# A minibinder against Immunity protein 8

The target was Immunity protein 8 from Amycolatopsis xylanica.

Target sequence: MLPPLDDMLRGFVALTRGEPHARFRWWSEPSEFRWVITADDGFARVRVLVFPDLHEQLPDEQGRPLLTIDMPVRTVVSAFVTPLRALLDQVGEERLARNWQSEPFPVDHLRTLEEWLARK

Starting minibinder: MDWQAKEYEKDGEKFEVLLTNLSSEGKNVAIIKIANPDDILQFGQYIYEVKDFSEEVAEKYVKEAIEKVLEIKKKRKKKQ

A model of the two together, with the target as the first chain:
Amino acid sequence: MLPPLDDMLRGFVALTRGEPHARFRWWSEPSEFRWVITADDGFARVRVLVFPDLHEQLPDEQGRPLLTIDMPVRTVVSAFVTPLRALLDQVGEERLARNWQSEPFPVDHLRTLEEWLARK
Amino acid sequence: MDWQAKEYEKDGEKFEVLLTNLSSEGKNVAIIKIANPDDILQFGQYIYEVKDFSEEVAEKYVKEAIEKVLEIKKKRKKKQ
């Protein structure tokens, strides 16, 4: 099971490279929240699905839809990168990695996203 | 800082919180992701529909989310 921050950042990097899909898990024991993002021409449909048992690994079609929201890929990526950078700056890389079970913290992915956000 | 990460302490436990706002086409949601350093599994993601996203609204829902995490932890300890 990938750590949630690693999974999320890897998914966002894929979106910035033009991949049409990103999926990542954010578990909240006993449940799983699954983020399913489909992208086309820089616009994304973000779906968050809830599964009551994170160990069953059911297909997306069996998840309970919690949120569907459409917005630019840049907006989605920025919305998560900004607070994550703030947390990193506040607590430091070592502590962030430990507390979010992302050892080592994937700082290169974060920097990639920040550089992408800085481009026009 | 309305949607920046913060550390919170309650009942002798520390939490790290990531707060995000997503707003588009009549939907406005606060998304709260919580890590508890004493738990190998991350505890929570909470999504709240909000009318306006402000520091006061963010603080309110972050505190609610932490209370829910603490309730889950109490249930786990009773089953042990």
């Amino acid at each position: 099971m990938l750590p949630p921050l690693d999974d999320m950042l890897r998914g966002f990097v894929a979106l910035t490279r033009g991949e049409p899909h990103a999926r990542f898990r954010w578990w909240s024991e006993p449940s799983e929240f699954r983020w399913v993002i489909t992208a086309d021409d820089g616009f994304a449909r973000v779906r968050v699905l809830v599964f009551p048992d994170l160990h069953e690994q059911l297909p997306d079609e069996q998840g309970r839809p919690l949120l569907t929201i459409d917005m630019p890929v840049r907006t989605v990526v920025s919305a998560f990168v900004t607070p994550l950078r703030a947390l990193l700056d506040q607590v430091g890389e070592e502590r962030l990695a430990r507390n979010w079970q992302s050892e080592p913290f994937p700082v290169d992915h974060l920097r990639t996203l920040e550089e992408w956000l800085a481009r026009k | 800082m309305d949607w920046q990460a913060k550390e919170y302490e309650k009942d002798g436990e520390k939490f790290e919180v990531l707060l995000t706002n997503l707003s588009s086409e009549g939907k406005n949601v606060a998304i709260i992701k919580i890590a508890n350093p004493d738990d190998i599994l991350q505890f929570g993601q909470y999504i709240y529909e909000v009318k306006d996203f402000s520091e006061e609204v963010a603080e309110k829902y972050v505190k609610e989310a932490i209370e829910k995490v603490l309730e889950i932890k109490k249930k786990r300890k009773k089953k042990q």

All structures and outcomes here were computed, and none was measured.

## The binder's sheet and the target's aromatic residues

Round 1 changed I to Q at position 34, Q to Y at 42 and I to T at 47. Predicted affinity fell sharply below that of the starting design, the current lead. The variant could not be placed reliably. Binder I34 and Q42 had only grazed the target, whereas I47 had rested against target V48 and L66, greasy partners that may suit a small polar threonine poorly.

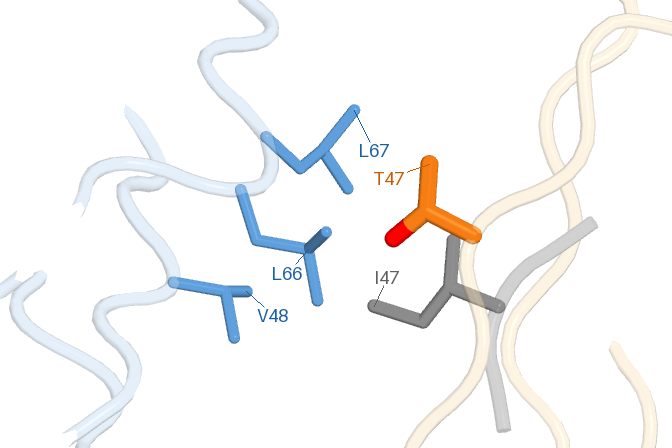
I to T at position 47 near target V48, L66 and L67, overlaid on the earlier pose, with the old side chain gray, the new orange and target residues blue. These views use one predicted model apiece and draw its polar contacts as dashes; the text goes by what most predictions agree on, which may be fewer bonds.

Once round 2 introduced A to L at position 5, V to S at 17 and Q to R at 45, the design became a much weaker predicted binder. Binder Q45 had nestled among target W26, F33 and W35, hydrogen-bonding to W35. Arginine, perhaps too long for that niche, left F33 and W35 for target P4, W27 and S28. Binder L5 added target Q90, but S17 made no lasting contact and E16 lost target W100.

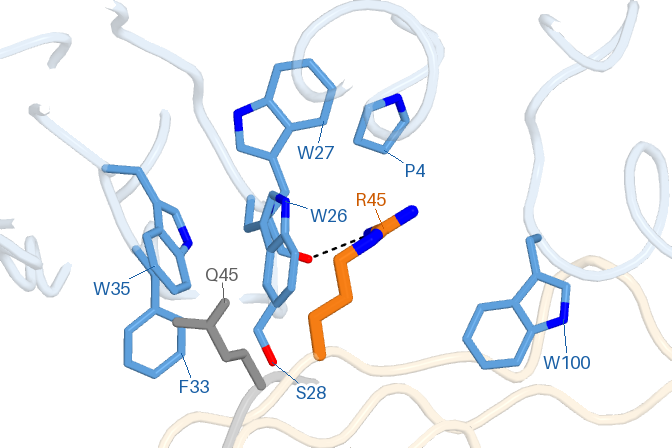
Q to R at position 45, with target P4, W26, W27, S28, F33 and W35.

With I to M at position 31 and F to I at 43, round 3's predicted binding strength was below the current lead's. Binder M31 kept target W35 and F80, while I43 traded a backbone hydrogen bond to target S28 for contact with P4, W26, W100 and Q101. These contacts did not readily explain the decline.

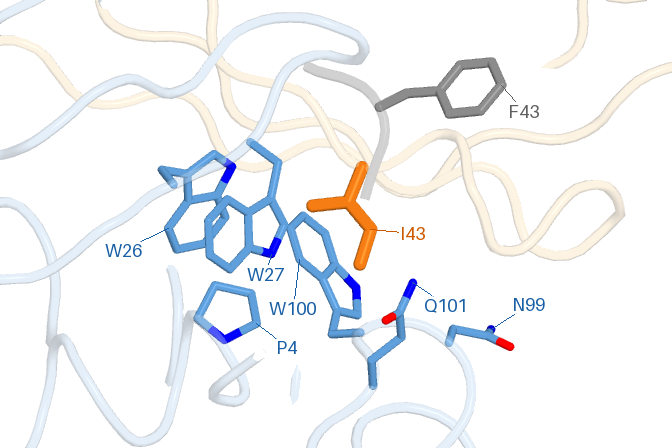
F to I at position 43, with target P4, W26, W100 and Q101.

Introduced together in round 4, I to L at position 31, Q to K at 45 and I to V at 72 severely compromised predicted affinity. No trustworthy pose emerged. Like arginine, lysine replaced a neutral amide with a charge at binder position 45, a possible liability among aromatic rings, though the other substitutions could have contributed.

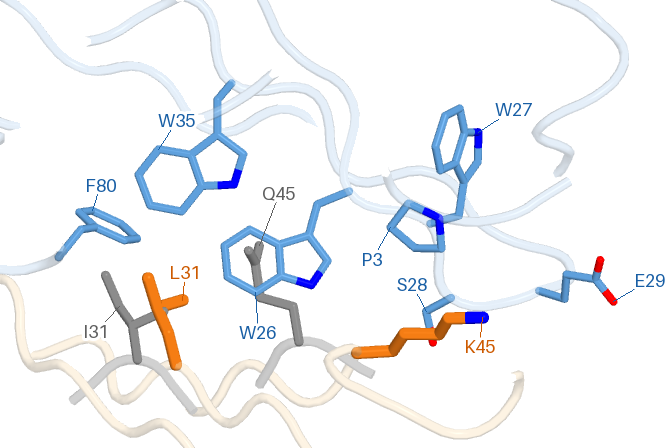
Q to K at position 45 and I to L at 31, with target W26, W35 and F80.

## The target's helical face and nearby loops

After round 5's E to Y at position 16 and Q to P at 42, the modelled interface was plausibly less stable. Binder Y16 gained hydrophobic contact with target L87, V91 and L96, but gave up glutamate's salt bridge to R95 and hydrogen bond to W100. The ring may not have repaid those polar losses. Binder P42 stayed clear of the target.

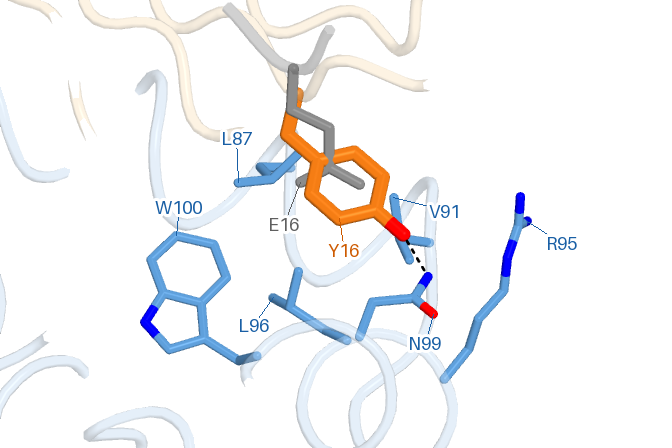
E to Y at position 16, with target L87, V91, R95, L96 and W100.

Round 6 brought A to V at position 5 and L to A at 18. Predicted affinity worsened greatly, and the binder's placement became uncertain. Binder L18 had filled the space among target P83, L84, L87 and W100, so alanine probably left a cavity. The bulkier V5, where alanine had met target L87, might also have mattered.

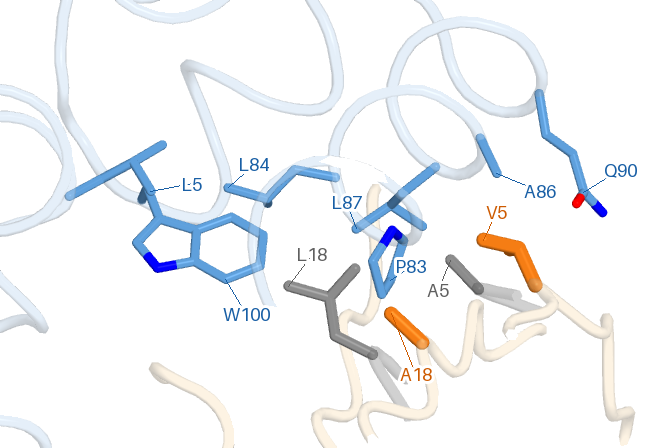
A to V at position 5 and L to A at 18, with target P83, L84, L87 and W100.

Under round 7's L to K at position 41 and Q to P at 42, predicted affinity held about steady, and the current lead stayed. Both binder positions were peripheral before and after. That proline was tolerated here made the tyrosine the likelier cause in round 5.

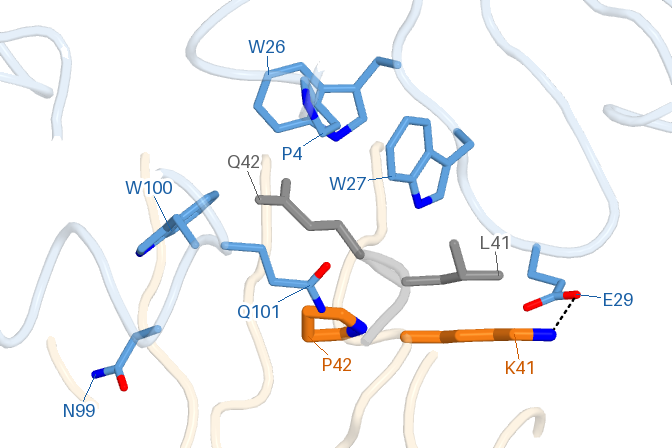
L to K at position 41 and Q to P at 42, with target W27, E29 and Q101.

Once round 8 combined E to Y at position 16 with T to A at 20, predicted binding became far weaker. This time binder Y16 reached only target L87 and V91, abandoning R95, N99 and W100. Alanine lacked the hydroxyl through which binder T20 had bonded to the backbone of target A79, and it also lost touch with F80. Removing both polar anchors probably compounded the cost.

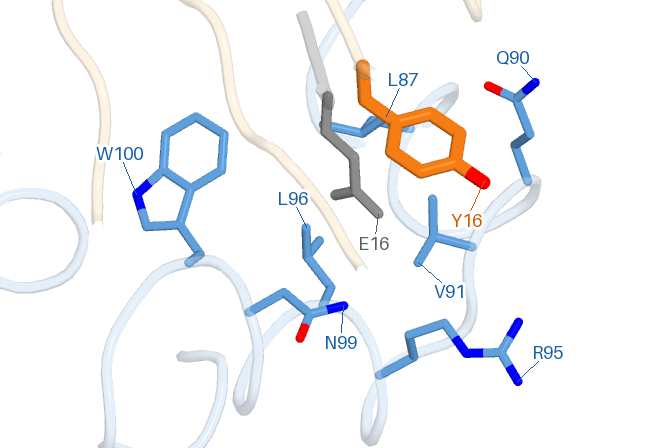
E to Y at position 16, with target L87, V91, R95, N99 and W100.

In round 9, A to F at position 35 and I to V at 47 gave a predicted binding strength lower than the current lead's. Binder F35 found no partner beyond target W100, which alanine had already touched. The shorter V47 kept target L66 but lost V48, suggesting that isoleucine's extra carbon was useful.

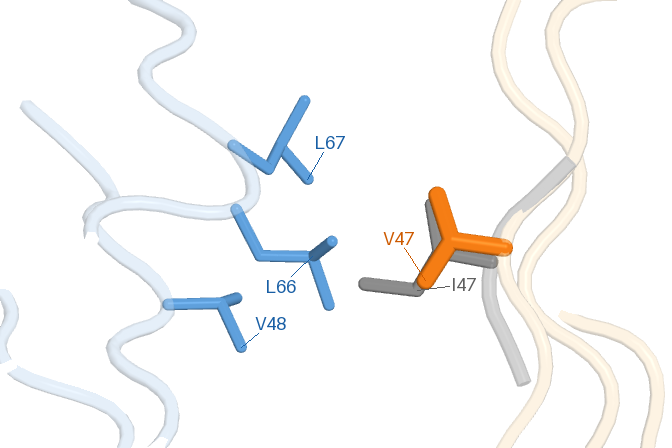
I to V at position 47, with target V48, L66 and L67.

Introduced in round 10, L to I at position 18 and V to E at 29 left predicted affinity badly compromised. With no dependable pose, the cause was open. Isoleucine branches closer to the backbone than leucine and may have fitted the target's helical face poorly, while glutamate put a charge where binder V29 had met hydrophobic target L67.

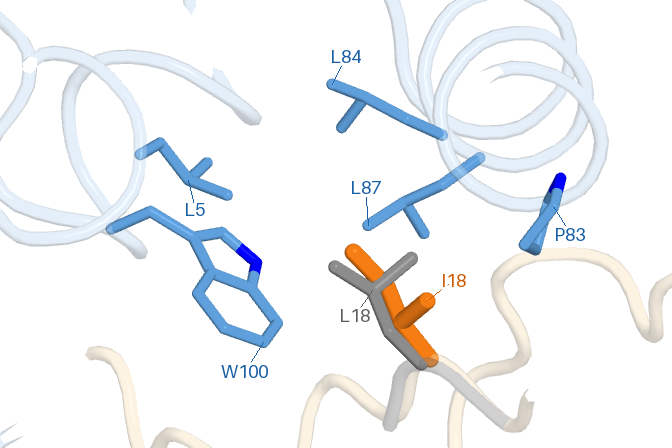
L to I at position 18, overlaid on the earlier pose, with target P83, L84, L87 and W100.

After I to L at position 40 and R to K at 76 in round 11, the modelled interface was plausibly as stable as before, and neither was kept. Binder L40 retained the backbone hydrogen bond to target Q101 and added contact with N99. Binder K76, still positive, preserved the salt bridge to target E29.

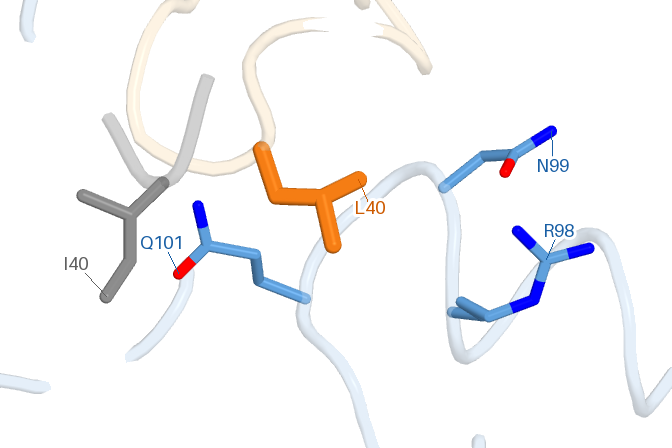
I to L at position 40, with target R98, N99 and Q101.

Round 12 paired L to H at position 22 with I to V at 40. Predicted affinity worsened drastically, leaving no credible pose. Binder L22 had sat among target W35, I69, M71 and F80, a hydrophobic cluster likely to disfavor a polar histidine, although the valine's share was not separated.

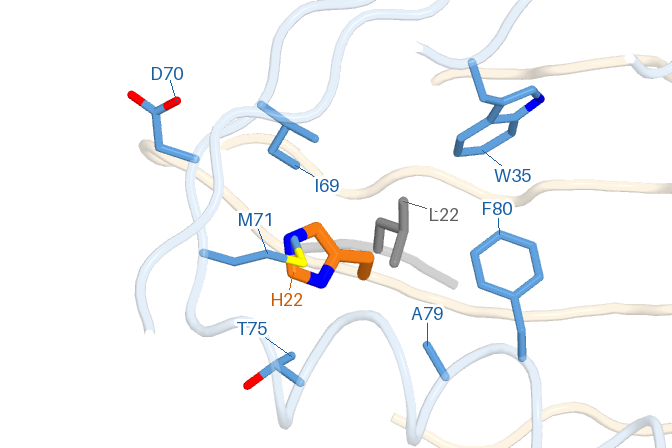
L to H at position 22, overlaid on the earlier pose, with target W35, I69, M71 and F80.

## Around target W26 and W100

Under round 13's F to I at position 43 and G to L at 44, predicted affinity went up, and this variant became the current lead. Binder I43 lay against target W26, W100 and Q101, while L44 covered W27 and S28, which glycine had only brushed. Binder Q45 gained backbone hydrogen bonds to W27 and S28. Leucine favors strands more than glycine does and may have steadied this pairing. Since I43 had also appeared in round 3's decline, its value may have depended on the accompanying substitution.

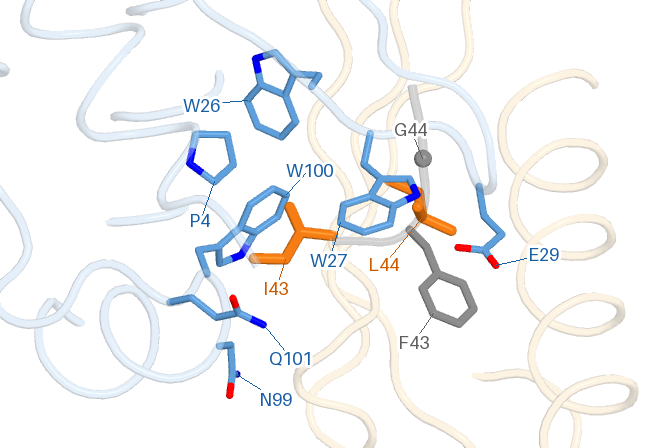
F to I at position 43 and G to L at 44, with target W26, W27, W100 and Q101.

Once round 14 added W to Y at position 3, I to P at 40 and L to E at 41, the design became a tighter predicted binder and the current lead. Binder position 3 had no stable target contact with either ring, and E41 remained marginal. P40 even lost the backbone hydrogen bond to target Q101. The contacts did not explain the gain, though proline may have stiffened the loop.

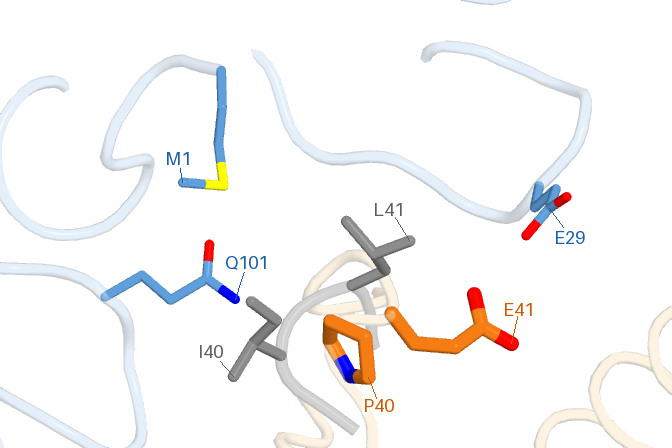
I to P at position 40 and L to E at 41, with target M1, E29 and Q101.

For round 15's S to V at position 24 and I to Y at 43, predicted binding strength was far below the current lead's. Binder V24 still touched target I69 but lacked serine's hydrogen bond to the D70 backbone. Y43 spread onto target P4 and W27 while binder L44 lost W27, so the larger ring may have crowded its neighbor.

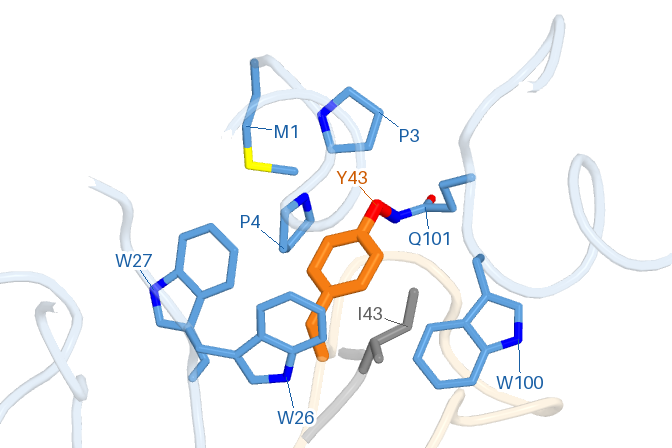
I to Y at position 43, with target P4, W26, W27, W100 and Q101.

Introduced in round 16, Y to W at position 3 and K to Q at 33 improved predicted affinity, and both were carried forward. The restored W3 made no lasting target contact. Binder Q33 kept target W26 and W100 but no longer reached F80, and binder K27 regained a hydrogen bond to the target's T68 backbone. Glutamine plausibly avoided the cost of burying a charge among these rings, though it was never tested alone.

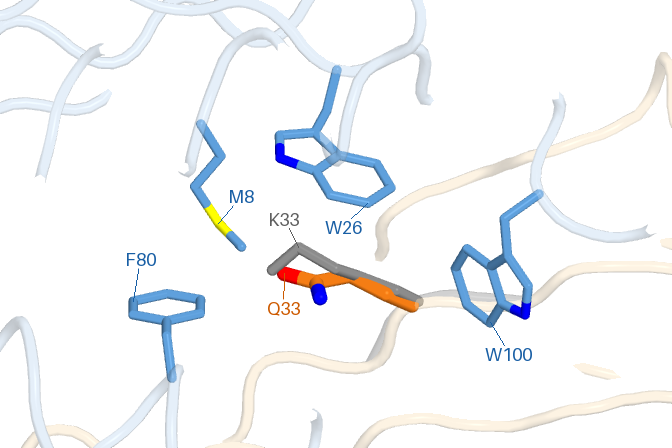
K to Q at position 33, with target W26, F80 and W100.

After A to E at position 35 and I to L at 72 in round 17, the modelled interface was plausibly less stable. Binder E35 touched target N99 as well as W100, but gained no salt bridge, and binder P37 lost N99. L72 met target E29 as isoleucine had. As with phenylalanine earlier, a larger residue at 35 may have been an awkward fit.

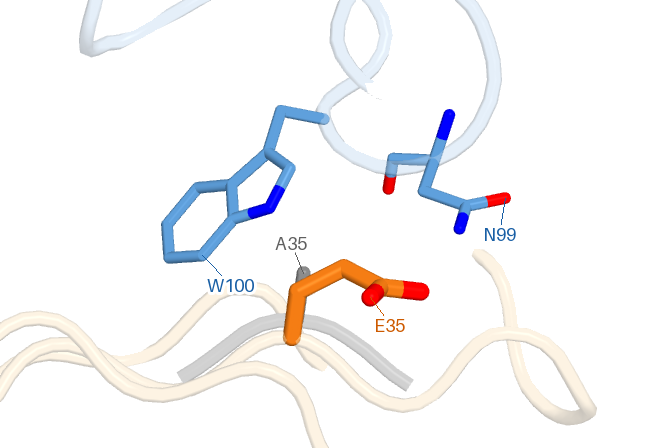
A to E at position 35, with target N99 and W100.

## What the target wanted from a binder

The best design came from round 16, with a confidently modelled interface and far better predicted binding than the start. It carried Q33, P40, E41, I43 and L44.

Final minibinder: MDWQAKEYEKDGEKFEVLLTNLSSEGKNVAIIQIANPDDPEQILQYIYEVKDFSEEVAEKYVKEAIEKVLEIKKKRKKKQ

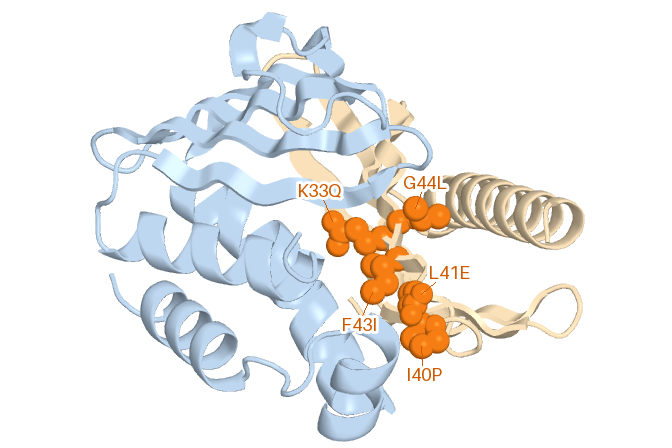
The final complex, target pale blue and binder pale orange, with side chains that differ from the start as orange spheres.

Because substitutions came in groups, preferences at single positions remained inferences. The predictions favored well-fitted hydrophobic side chains along the binder's sheet: L18 against target P83, L84, L87 and W100; L22 against W35 and M71; V29 against L67; I31 against W35 and F80; and I47 against F33, V48 and L66. Binder I43 and L44 together suited the surface around target W26 and W27.

Among the binder's polar residues, they favored E16 opposite target R95, hydroxyls at 20 and 24 for bonding to the target's backbone, and neutral glutamines at 33 and 45 among its aromatic rings. The loop at binder positions 40 and 41 tolerated several side chains.

The changes to avoid, on these predictions, were shrinking binder positions 18 or 47, putting polar or charged groups at 22 or 29, placing a positive charge at 45, enlarging A35, and introducing tyrosine at 16 or 43.